# Side-chain changes at the interface between a nanobody and an ABM domain

## The starting design and its footprint

The starting design is a nanobody of 114 residues, modelled against a helical surface and neighbouring strand of an ABM domain-containing protein from Ciceribacter. Every structure and binding outcome described here is computed rather than measured.

Target sequence: MEKAYELVVYDVADRESAIAARESIKAILSTFPGYLGWRTLAAADGSAKLADMVTWRSLDDAKSAAKKVESDPAFAPFMAHVAGINLMGHFSEV

Starting nanobody: QVQLQESGGGLVQAGGSLRLSCAASGSNISNYFVGWYRQAPGKQREFVAISSSGSSYYAGSVKGRFTISRDNAKNTVYLQMNSLEPEDTAVYYCNVLIDFKIYWGQGTQVTVSA

Predicted starting complex, target first:
Amino acid sequence: MEKAYELVVYDVADRESAIAARESIKAILSTFPGYLGWRTLAAADGSAKLADMVTWRSLDDAKSAAKKVESDPAFAPFMAHVAGINLMGHFSEV
Amino acid sequence: QVQLQESGGGLVQAGGSLRLSCAASGSNISNYFVGWYRQAPGKQREFVAISSSGSSYYAGSVKGRFTISRDNAKNTVYLQMNSLEPEDTAVYYCNVLIDFKIYWGQGTQVTVSA
């Protein structure tokens, strides 16, 4: 099965609070079907922009997880920090 | 195309109440996160409240004073603001997250006089 790499780049209201909120949801996300890992990034210039690369066993698993994240109350404390989404997409390794 | 329109802002004395409305068109918002944010002059936009299906989450500074609610039949989200303080003065914005896109309203001014 071909892995899917989910890339999200987004603006946040407060950098440090958003990083902490992102840490708080890692355990929840790790229980989702097909989850393989999550690299958490923050803009190197110190700006209020974060990035995620989440690896999924399949594209179908990644898409199912994305839909659940958009509505699941467990993600509300994290979503409260998200001010804008610059990029969201799914990629394959070549 | 998704559009959000805030209303209900205005001038109110400290201790007073206002109810803000966020009316959506172009998509049904009942199954998505809808949030309220505010921006005071010279400050960063800050989180106020967020609603998801059956749950609400509040910033500490407004907890117990503000209540977010929904009327899905009207495709509208409300922010009831009680016990207003001068520090609550800001432009209030609503947003919705749909398919990993965030749609913002134009904002409504709330001014709380001492």

Residues are numbered sequentially along each chain, without an antibody numbering scheme. The binder's CDR1 and CDR2 loops lie over the target's helical residues from Glu70 to Ala80, while CDR3 reaches from Glu70 across to the strand residues Ala83, Gly84, Ile85 and Met88. The framework also takes part: binder Tyr37 and Trp104 hydrogen-bond to the backbone of target Ala80 and Ala83, respectively, and binder Phe47 rests on Ala80.

Each trial modifies the best design so far, called the parent, and is compared with it. Changed residues always belong to the binder, and the residues they touch belong to the target.

## The helical face and its borders

Trial 1 makes the change Phe33→Ser in CDR1, where the ring lies against Glu70, Ser71, Phe75, Ala76 and Met79. The change is predicted to strongly disfavor binding. No reliable pose emerges, probably because a small polar side chain cannot replace the ring's broad nonpolar surface. The parent is retained.

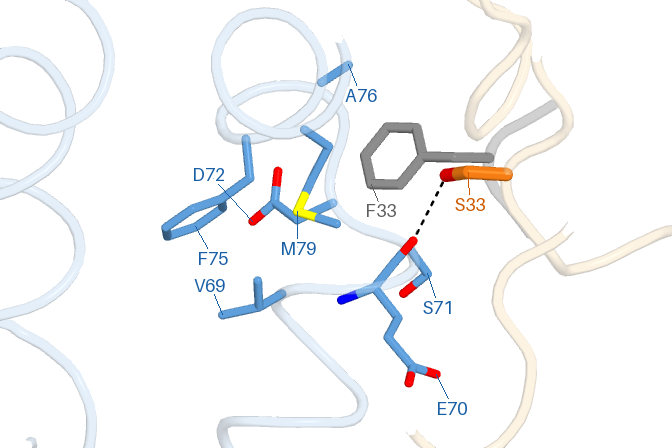
Phe33→Ser near target Glu70, Phe75, Ala76 and Met79, with the old side chain gray, the new one orange and target residues blue. The close-ups each come from a single predicted structure, whose polar contacts are dashed; the text follows the consensus of the predictions, so the two can differ.

Trial 2 introduces Ser52→Tyr in CDR2, at a serine that touches Pro73. In the model, this renders the binder much less sticky toward the target, and the parent stays. The variant cannot be placed with confidence, which suggests that a rigid aromatic ring is too bulky for this spot.

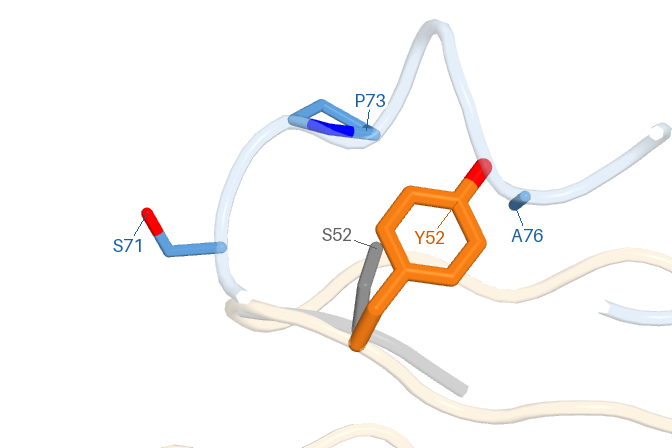
Ser52→Tyr beside target Ser71, Pro73 and Ala76.

Trial 3 combines Tyr57→Lys in CDR2 with Asp99→His in CDR3. The tyrosine covers Pro77 and Ala80, while the aspartate makes a backbone hydrogen bond to Glu70 and holds its own negative charge near that glutamate. The variant is expected to bind far less tightly than the parent and is set aside. Its pose is uncertain; lysine may suit the nonpolar patch poorly, but the two changes cannot be separated.

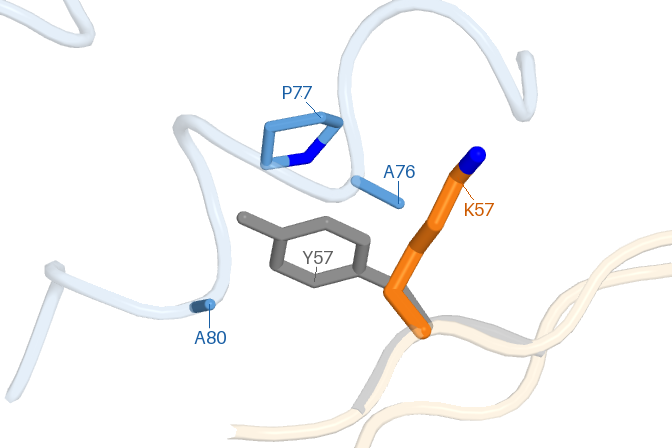
Tyr57→Lys laid onto the parent's pose, with target Ala76, Pro77 and Ala80.

Trial 4 pairs Ile98→Met with Phe100→Leu in CDR3. Ile98 only grazes Glu70, whereas Phe100 sits against Ala66, Glu70, Ile85 and Met88 and makes a backbone hydrogen bond to Glu70. Introduced into the parent, the pair produces a large predicted loss in binding and is dropped. Met98 remains peripheral, and binder Ile50 picks up Ala76. Leu100 keeps the hydrogen bond but packs only against Met88, so an underfilled site is the likeliest explanation.

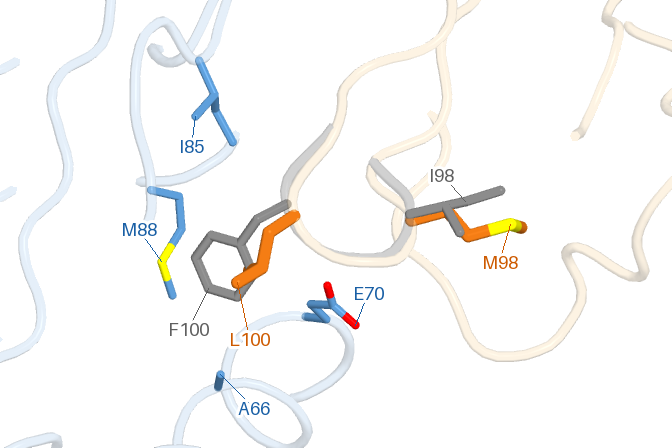
Phe100→Leu and Ile98→Met, with target Ala66, Glu70, Ile85 and Met88.

Trial 5 joins Phe100→Leu to Ser52→Gly, altering both the ring between helix and strand and the serine on Pro73. These substitutions sharply reduce the computed affinity and are not kept. No dependable pose is found. Both changes remove side-chain bulk, and although Leu100 is shared with the previous trial, neither trial tests it alone.

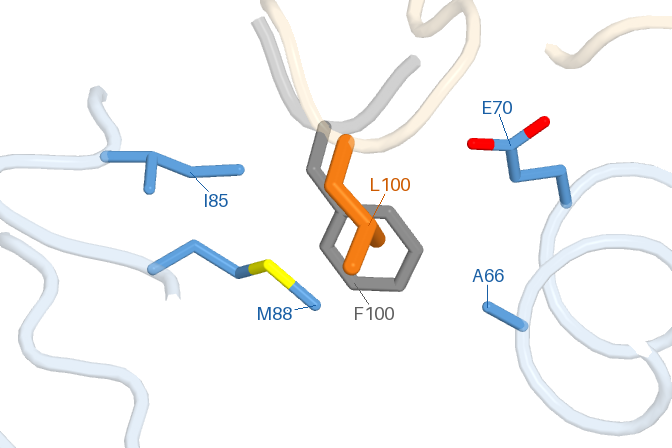
Phe100→Leu among target Ala66, Glu70, Ile85 and Met88.

Trial 6 tests Tyr57→Ser, replacing the ring over Pro77 and Ala80. Introducing the change lowers the predicted affinity, so the tyrosine stays. Ser57 makes no lasting contact, and binder Phe33 loses Phe75. Aromatic rings pack well against proline, and serine is probably too short to reach this patch.

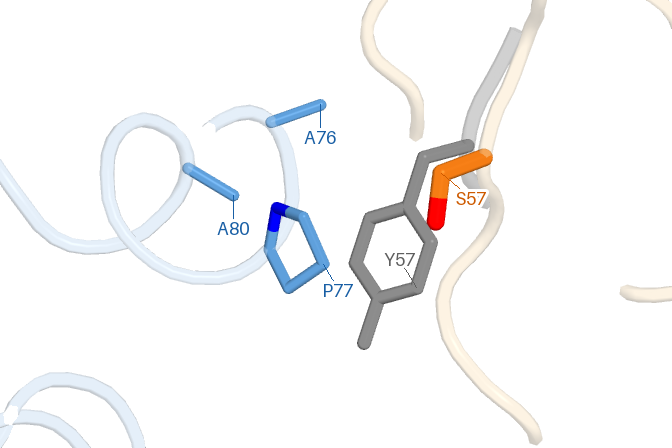
Tyr57→Ser opposite target Ala76, Pro77 and Ala80.

Trial 7 changes both CDR2 serines that touch Pro73, through Ser52→Ile and Ser55→Leu. Together they have a neutral influence on modelled binding, and the parent is retained. Both new side chains meet Pro73, and Ile52 also reaches Ser71. This region apparently accommodates aliphatic groups, though this pair brings no clear benefit.

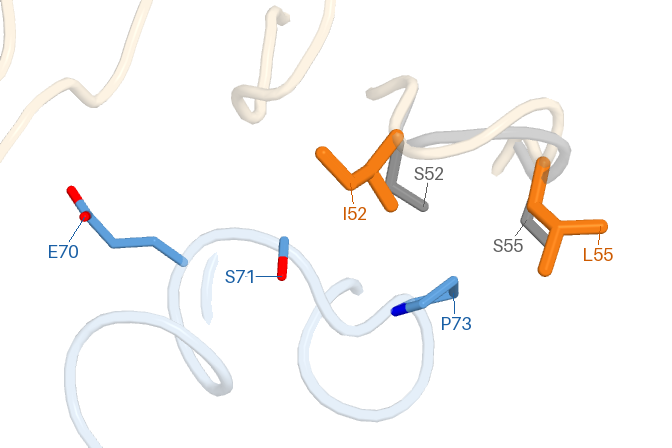
Ser52→Ile and Ser55→Leu near target Glu70, Ser71 and Pro73.

Trial 8 makes Asn31→Gln in CDR1, at a residue that just brushes Glu70 and Ser71. The binder is predicted to be no more or less sticky, and the change is not adopted. The longer amide remains equally marginal, as might be expected at the rim of an interface.

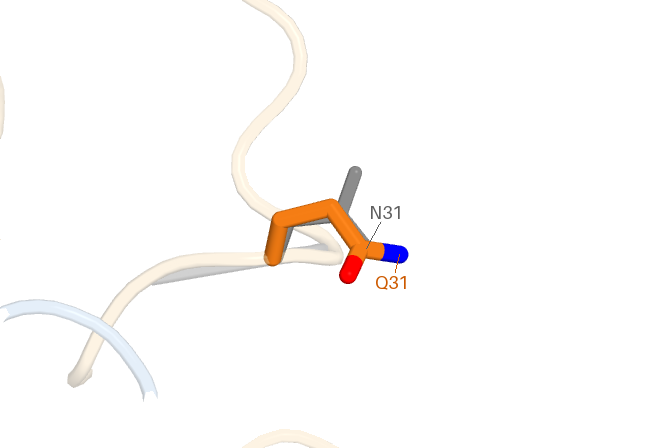
Asn31→Gln, with no target residue close enough to be drawn.

Trial 9 introduces Phe33→Pro at the ring spanning Glu70, Ser71, Phe75, Ala76 and Met79. Taken alone, this variant is expected to bind much less tightly than the parent and is discarded. As with serine, the pose is unreliable. Proline is nonpolar but short, so the common cause is probably the missing ring, perhaps compounded here by backbone strain.

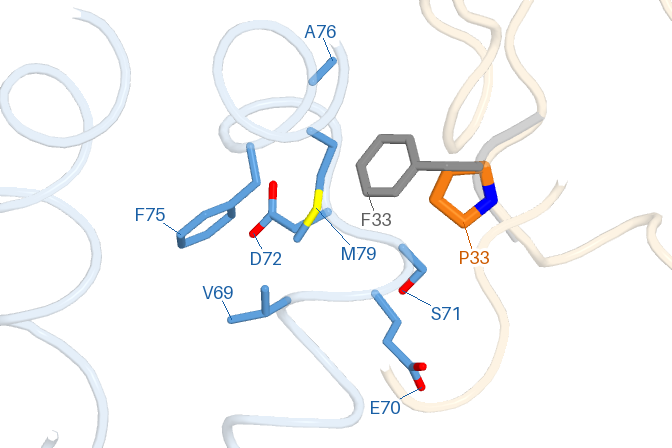
Phe33→Pro laid onto the parent's pose, with target Glu70, Phe75, Ala76 and Met79.

Trial 10 combines Ser52→Leu, next to Pro73, with Leu97→Ile, at a CDR3 residue resting on Met79. The pair produces a predicted gain in binding and becomes the parent. Leu52 spreads across Ser71, Asp72 and Pro73, Ile97 keeps Met79, and binder Phe33 gives up Ser71. Leucine may fit where tyrosine's rigid ring does not, although the gain belongs to the pair.

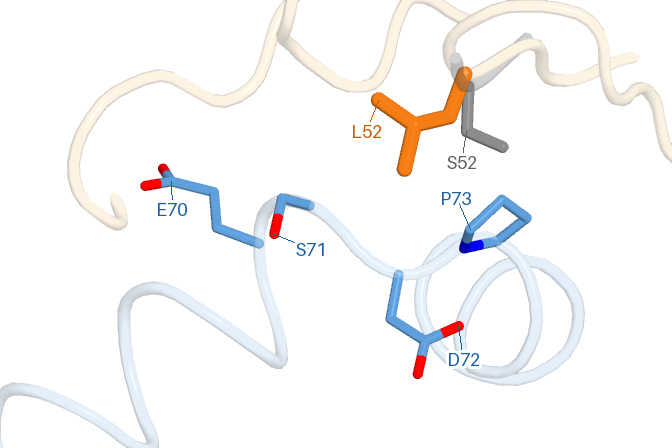
Ser52→Leu against target Ser71, Asp72 and Pro73.

## The strand edge and the helices beside it

Trial 11 makes Ile102→Val in CDR3, where the isoleucine lies along Val82, Ala83, Gly84 and Ile85. The substitution enhances the computed affinity and is carried forward. Val102 retains the strand contacts but no longer touches Val82. The smaller side chain may sit more comfortably, but the contacts alone do not explain the gain.

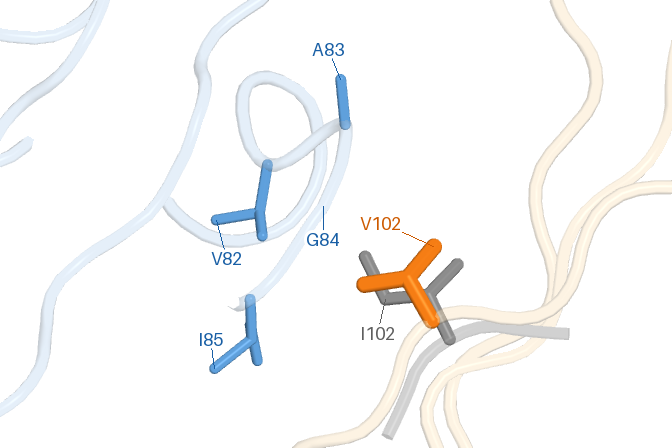
Ile102→Val along target Val82, Ala83, Gly84 and Ile85.

Trial 12 pairs Phe33→Leu with Leu52→Phe. In this parent, Phe33 touches Glu70, Pro73, Phe75, Ala76 and Met79, and Leu52 touches Ser71, Asp72 and Pro73. Introducing the pair greatly lowers the predicted affinity, and the parent stands. No trustworthy pose results. Either change could be responsible, since the earlier single changes argue both against removing the ring at 33 and against adding one at 52.

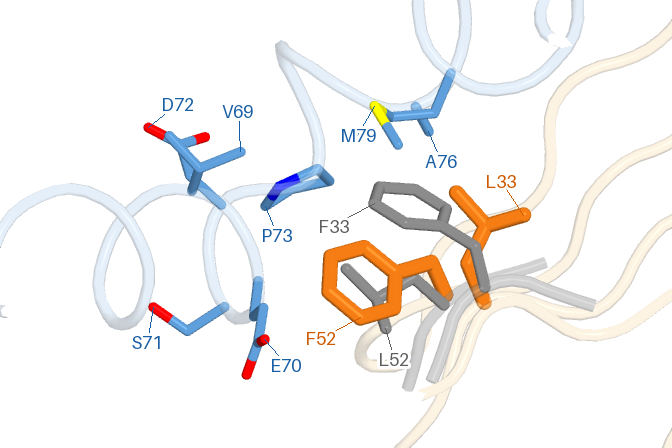
Phe33→Leu and Leu52→Phe, with target Glu70, Ser71, Pro73, Ala76 and Met79.

Trial 13 tests Tyr57→Val, at a ring that now covers Ala76, Pro77 and Ala80. The change is predicted to disfavor binding and is not kept. Val57 only skims Ala76, although binder Tyr32 gains a contact with Glu70. Since valine and serine both fall short, reach seems to matter here, and nonpolar character alone is insufficient.

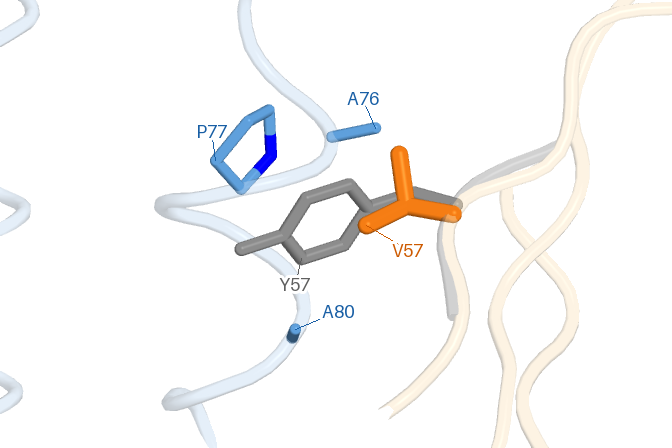
Tyr57→Val facing target Ala76, Pro77 and Ala80.

Trial 14 introduces Phe100→Trp at the ring bordered by Ala66, Glu70, Ile85 and Met88. In the model, this renders the binder stickier, and the variant becomes the parent. Trp100 preserves the earlier contacts, adds Val69 and Met79, and forms a hydrogen bond to the backbone of Ala66. The indole probably fills the site more completely while supplying a hydrogen-bond donor that phenylalanine lacks.

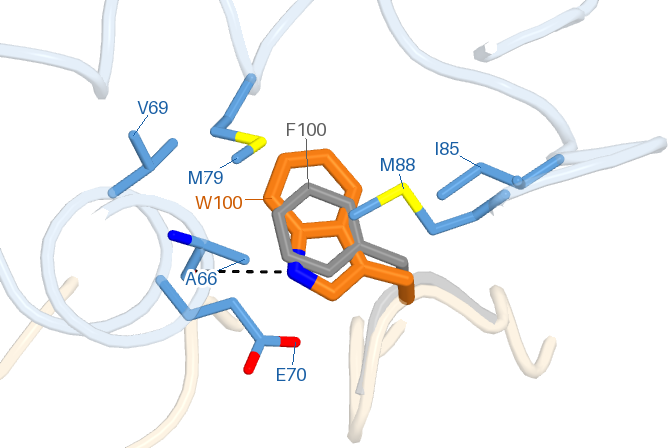
Phe100→Trp among target Ala66, Val69, Glu70, Met79, Ile85 and Met88.

Trial 15 combines Asn28→Ser, at a CDR1 position without persistent contacts, with Ile97→Phe, over Met79. The variant is expected to bind about as tightly as the parent and does not replace it. Ser28 stays clear of the target, while Phe97 extends to Glu70, Val82 and Ile85. Binder Tyr32 gains Glu70 and Trp100 gains Val8, but Ile50 and Tyr57 lose Ala80, and Trp100 loses its backbone hydrogen bond to Glu70. These gains and losses plausibly cancel.

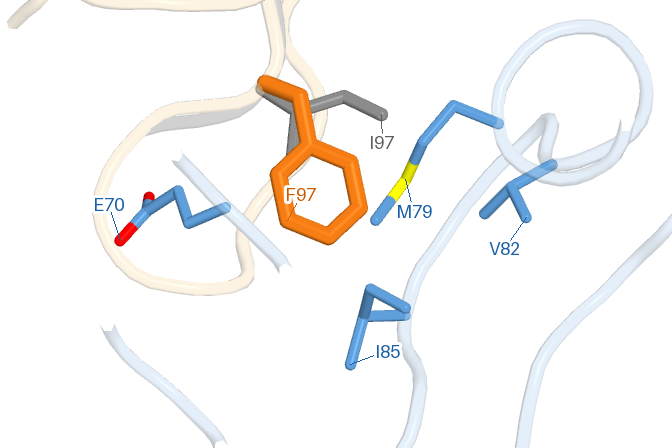
Ile97→Phe near target Glu70, Met79, Val82 and Ile85.

## Around Glu70 and the helical prolines

Trial 16 makes Ile50→Trp in CDR2 and Asp99→Arg in CDR3. Ile50 rests on Ala76, Met79 and Ala80, and Asp99 still places its negative charge near Glu70. The pair produces a predicted gain in binding and is carried forward. Trp50 covers Ala76 and Pro77, while Arg99 keeps the backbone hydrogen bond without an evident salt bridge. Nearby, binder Phe33 trades Glu70 and Phe75 for Ala80, Leu52 trades Asp72 for Ala76, and Tyr32 meets Glu70. Ring packing on proline and relief of charge repulsion may both contribute, but neither is isolated.

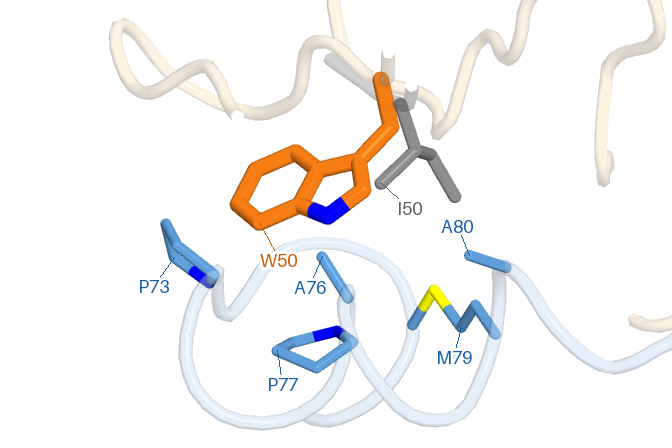
Ile50→Trp over target Ala76, Pro77, Met79 and Ala80.

Trial 17 tests Arg99→Tyr, at the residue whose backbone bonds to Glu70. The substitution is neutral with respect to computed affinity, and arginine is retained. Tyr99 keeps that bond, though binder Trp100 loses Ile85. A positive charge therefore seems unnecessary here, and any benefit from arginine may have come from removing the aspartate.

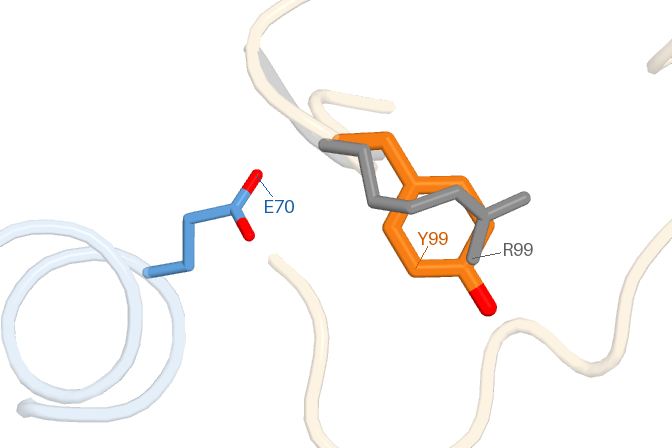
Arg99→Tyr beside target Glu70.

Trial 18 pairs Asn31→Gly with Tyr32→Arg in CDR1, where Asn31 skims Glu70 and Ser71, and Tyr32 leans on Glu70. Introducing both leaves the predicted affinity about the same, and the parent stays. Gly31 has no stable contact and Arg32 only grazes Glu70, suggesting that an opposite charge at this rim achieves little without close pairing.

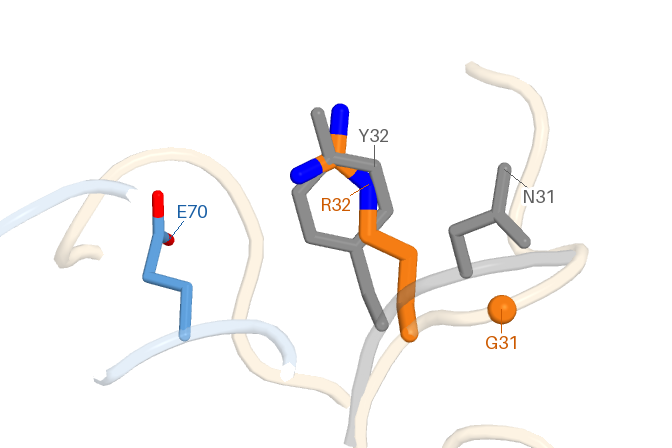
Tyr32→Arg and Asn31→Gly near target Glu70.

Trial 19 combines Ser55→Tyr, beside Pro73, with Trp100→Ile. The tryptophan touches Val8, Ala66, Val69, Glu70, Ile85 and Met88, and hydrogen-bonds to Ala66 and Glu70. The pair is predicted to strongly disfavor binding and is rejected. The pose becomes uncertain. Loss of the indole is a likely cause, consistent with both Leu100 variants, but crowding by Tyr55 cannot be excluded.

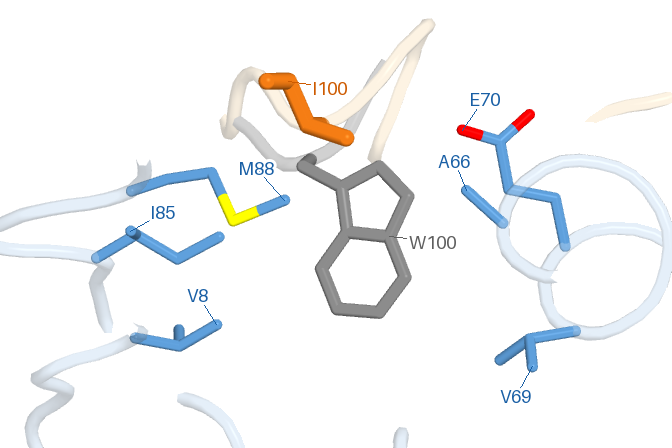
Trp100→Ile among target Val8, Ala66, Val69, Glu70, Ile85 and Met88.

## The assembled interface

The best design overall comes from trial 16 and carries Ile50→Trp, Ser52→Leu, Leu97→Ile, Asp99→Arg, Phe100→Trp and Ile102→Val. It is predicted to bind far better than the starting design, with a confidently modelled interface.

Final nanobody: QVQLQESGGGLVQAGGSLRLSCAASGSNISNYFVGWYRQAPGKQREFVAWSLSGSSYYAGSVKGRFTISRDNAKNTVYLQMNSLEPEDTAVYYCNVIIRWKVYWGQGTQVTVSA

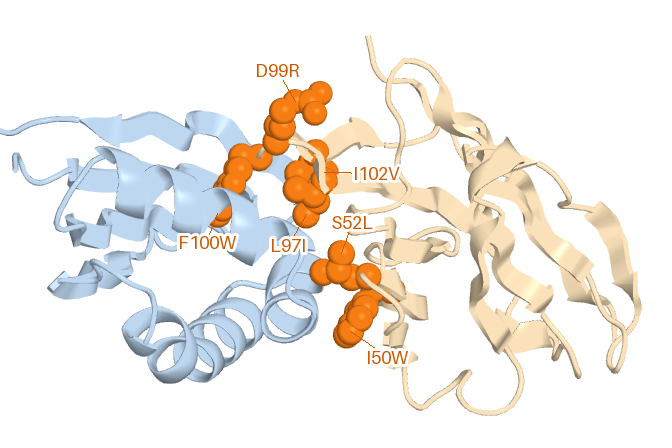
The whole final complex, with the target pale blue, the binder pale orange and side chains that differ from the start as orange spheres.

The predictions favor a largely nonpolar binding surface built around two aromatic binder residues: phenylalanine at 33, over target Ala76, Met79 and Ala80, and tryptophan at 100, between the helix at Ala66 and the strand at Ile85 and Met88. Valine is preferred to isoleucine at 102. Tyrosine at 57 outperforms shorter residues where tested, although it makes no steady contact in the final model.

With less certainty, because they arrived in pairs, the predictions favor leucine at 52 against target Pro73, tryptophan at 50 against Pro77, isoleucine at 97 against Met79, and a non-acidic residue such as arginine at 99 near Glu70. The hydrogen bonds from framework Tyr37 and Trp104 persist but are untested, while binder positions 28, 31 and 32 appear tolerant. On the same evidence, a design should avoid smaller side chains at 33, 57 and 100, and an aromatic ring at 52.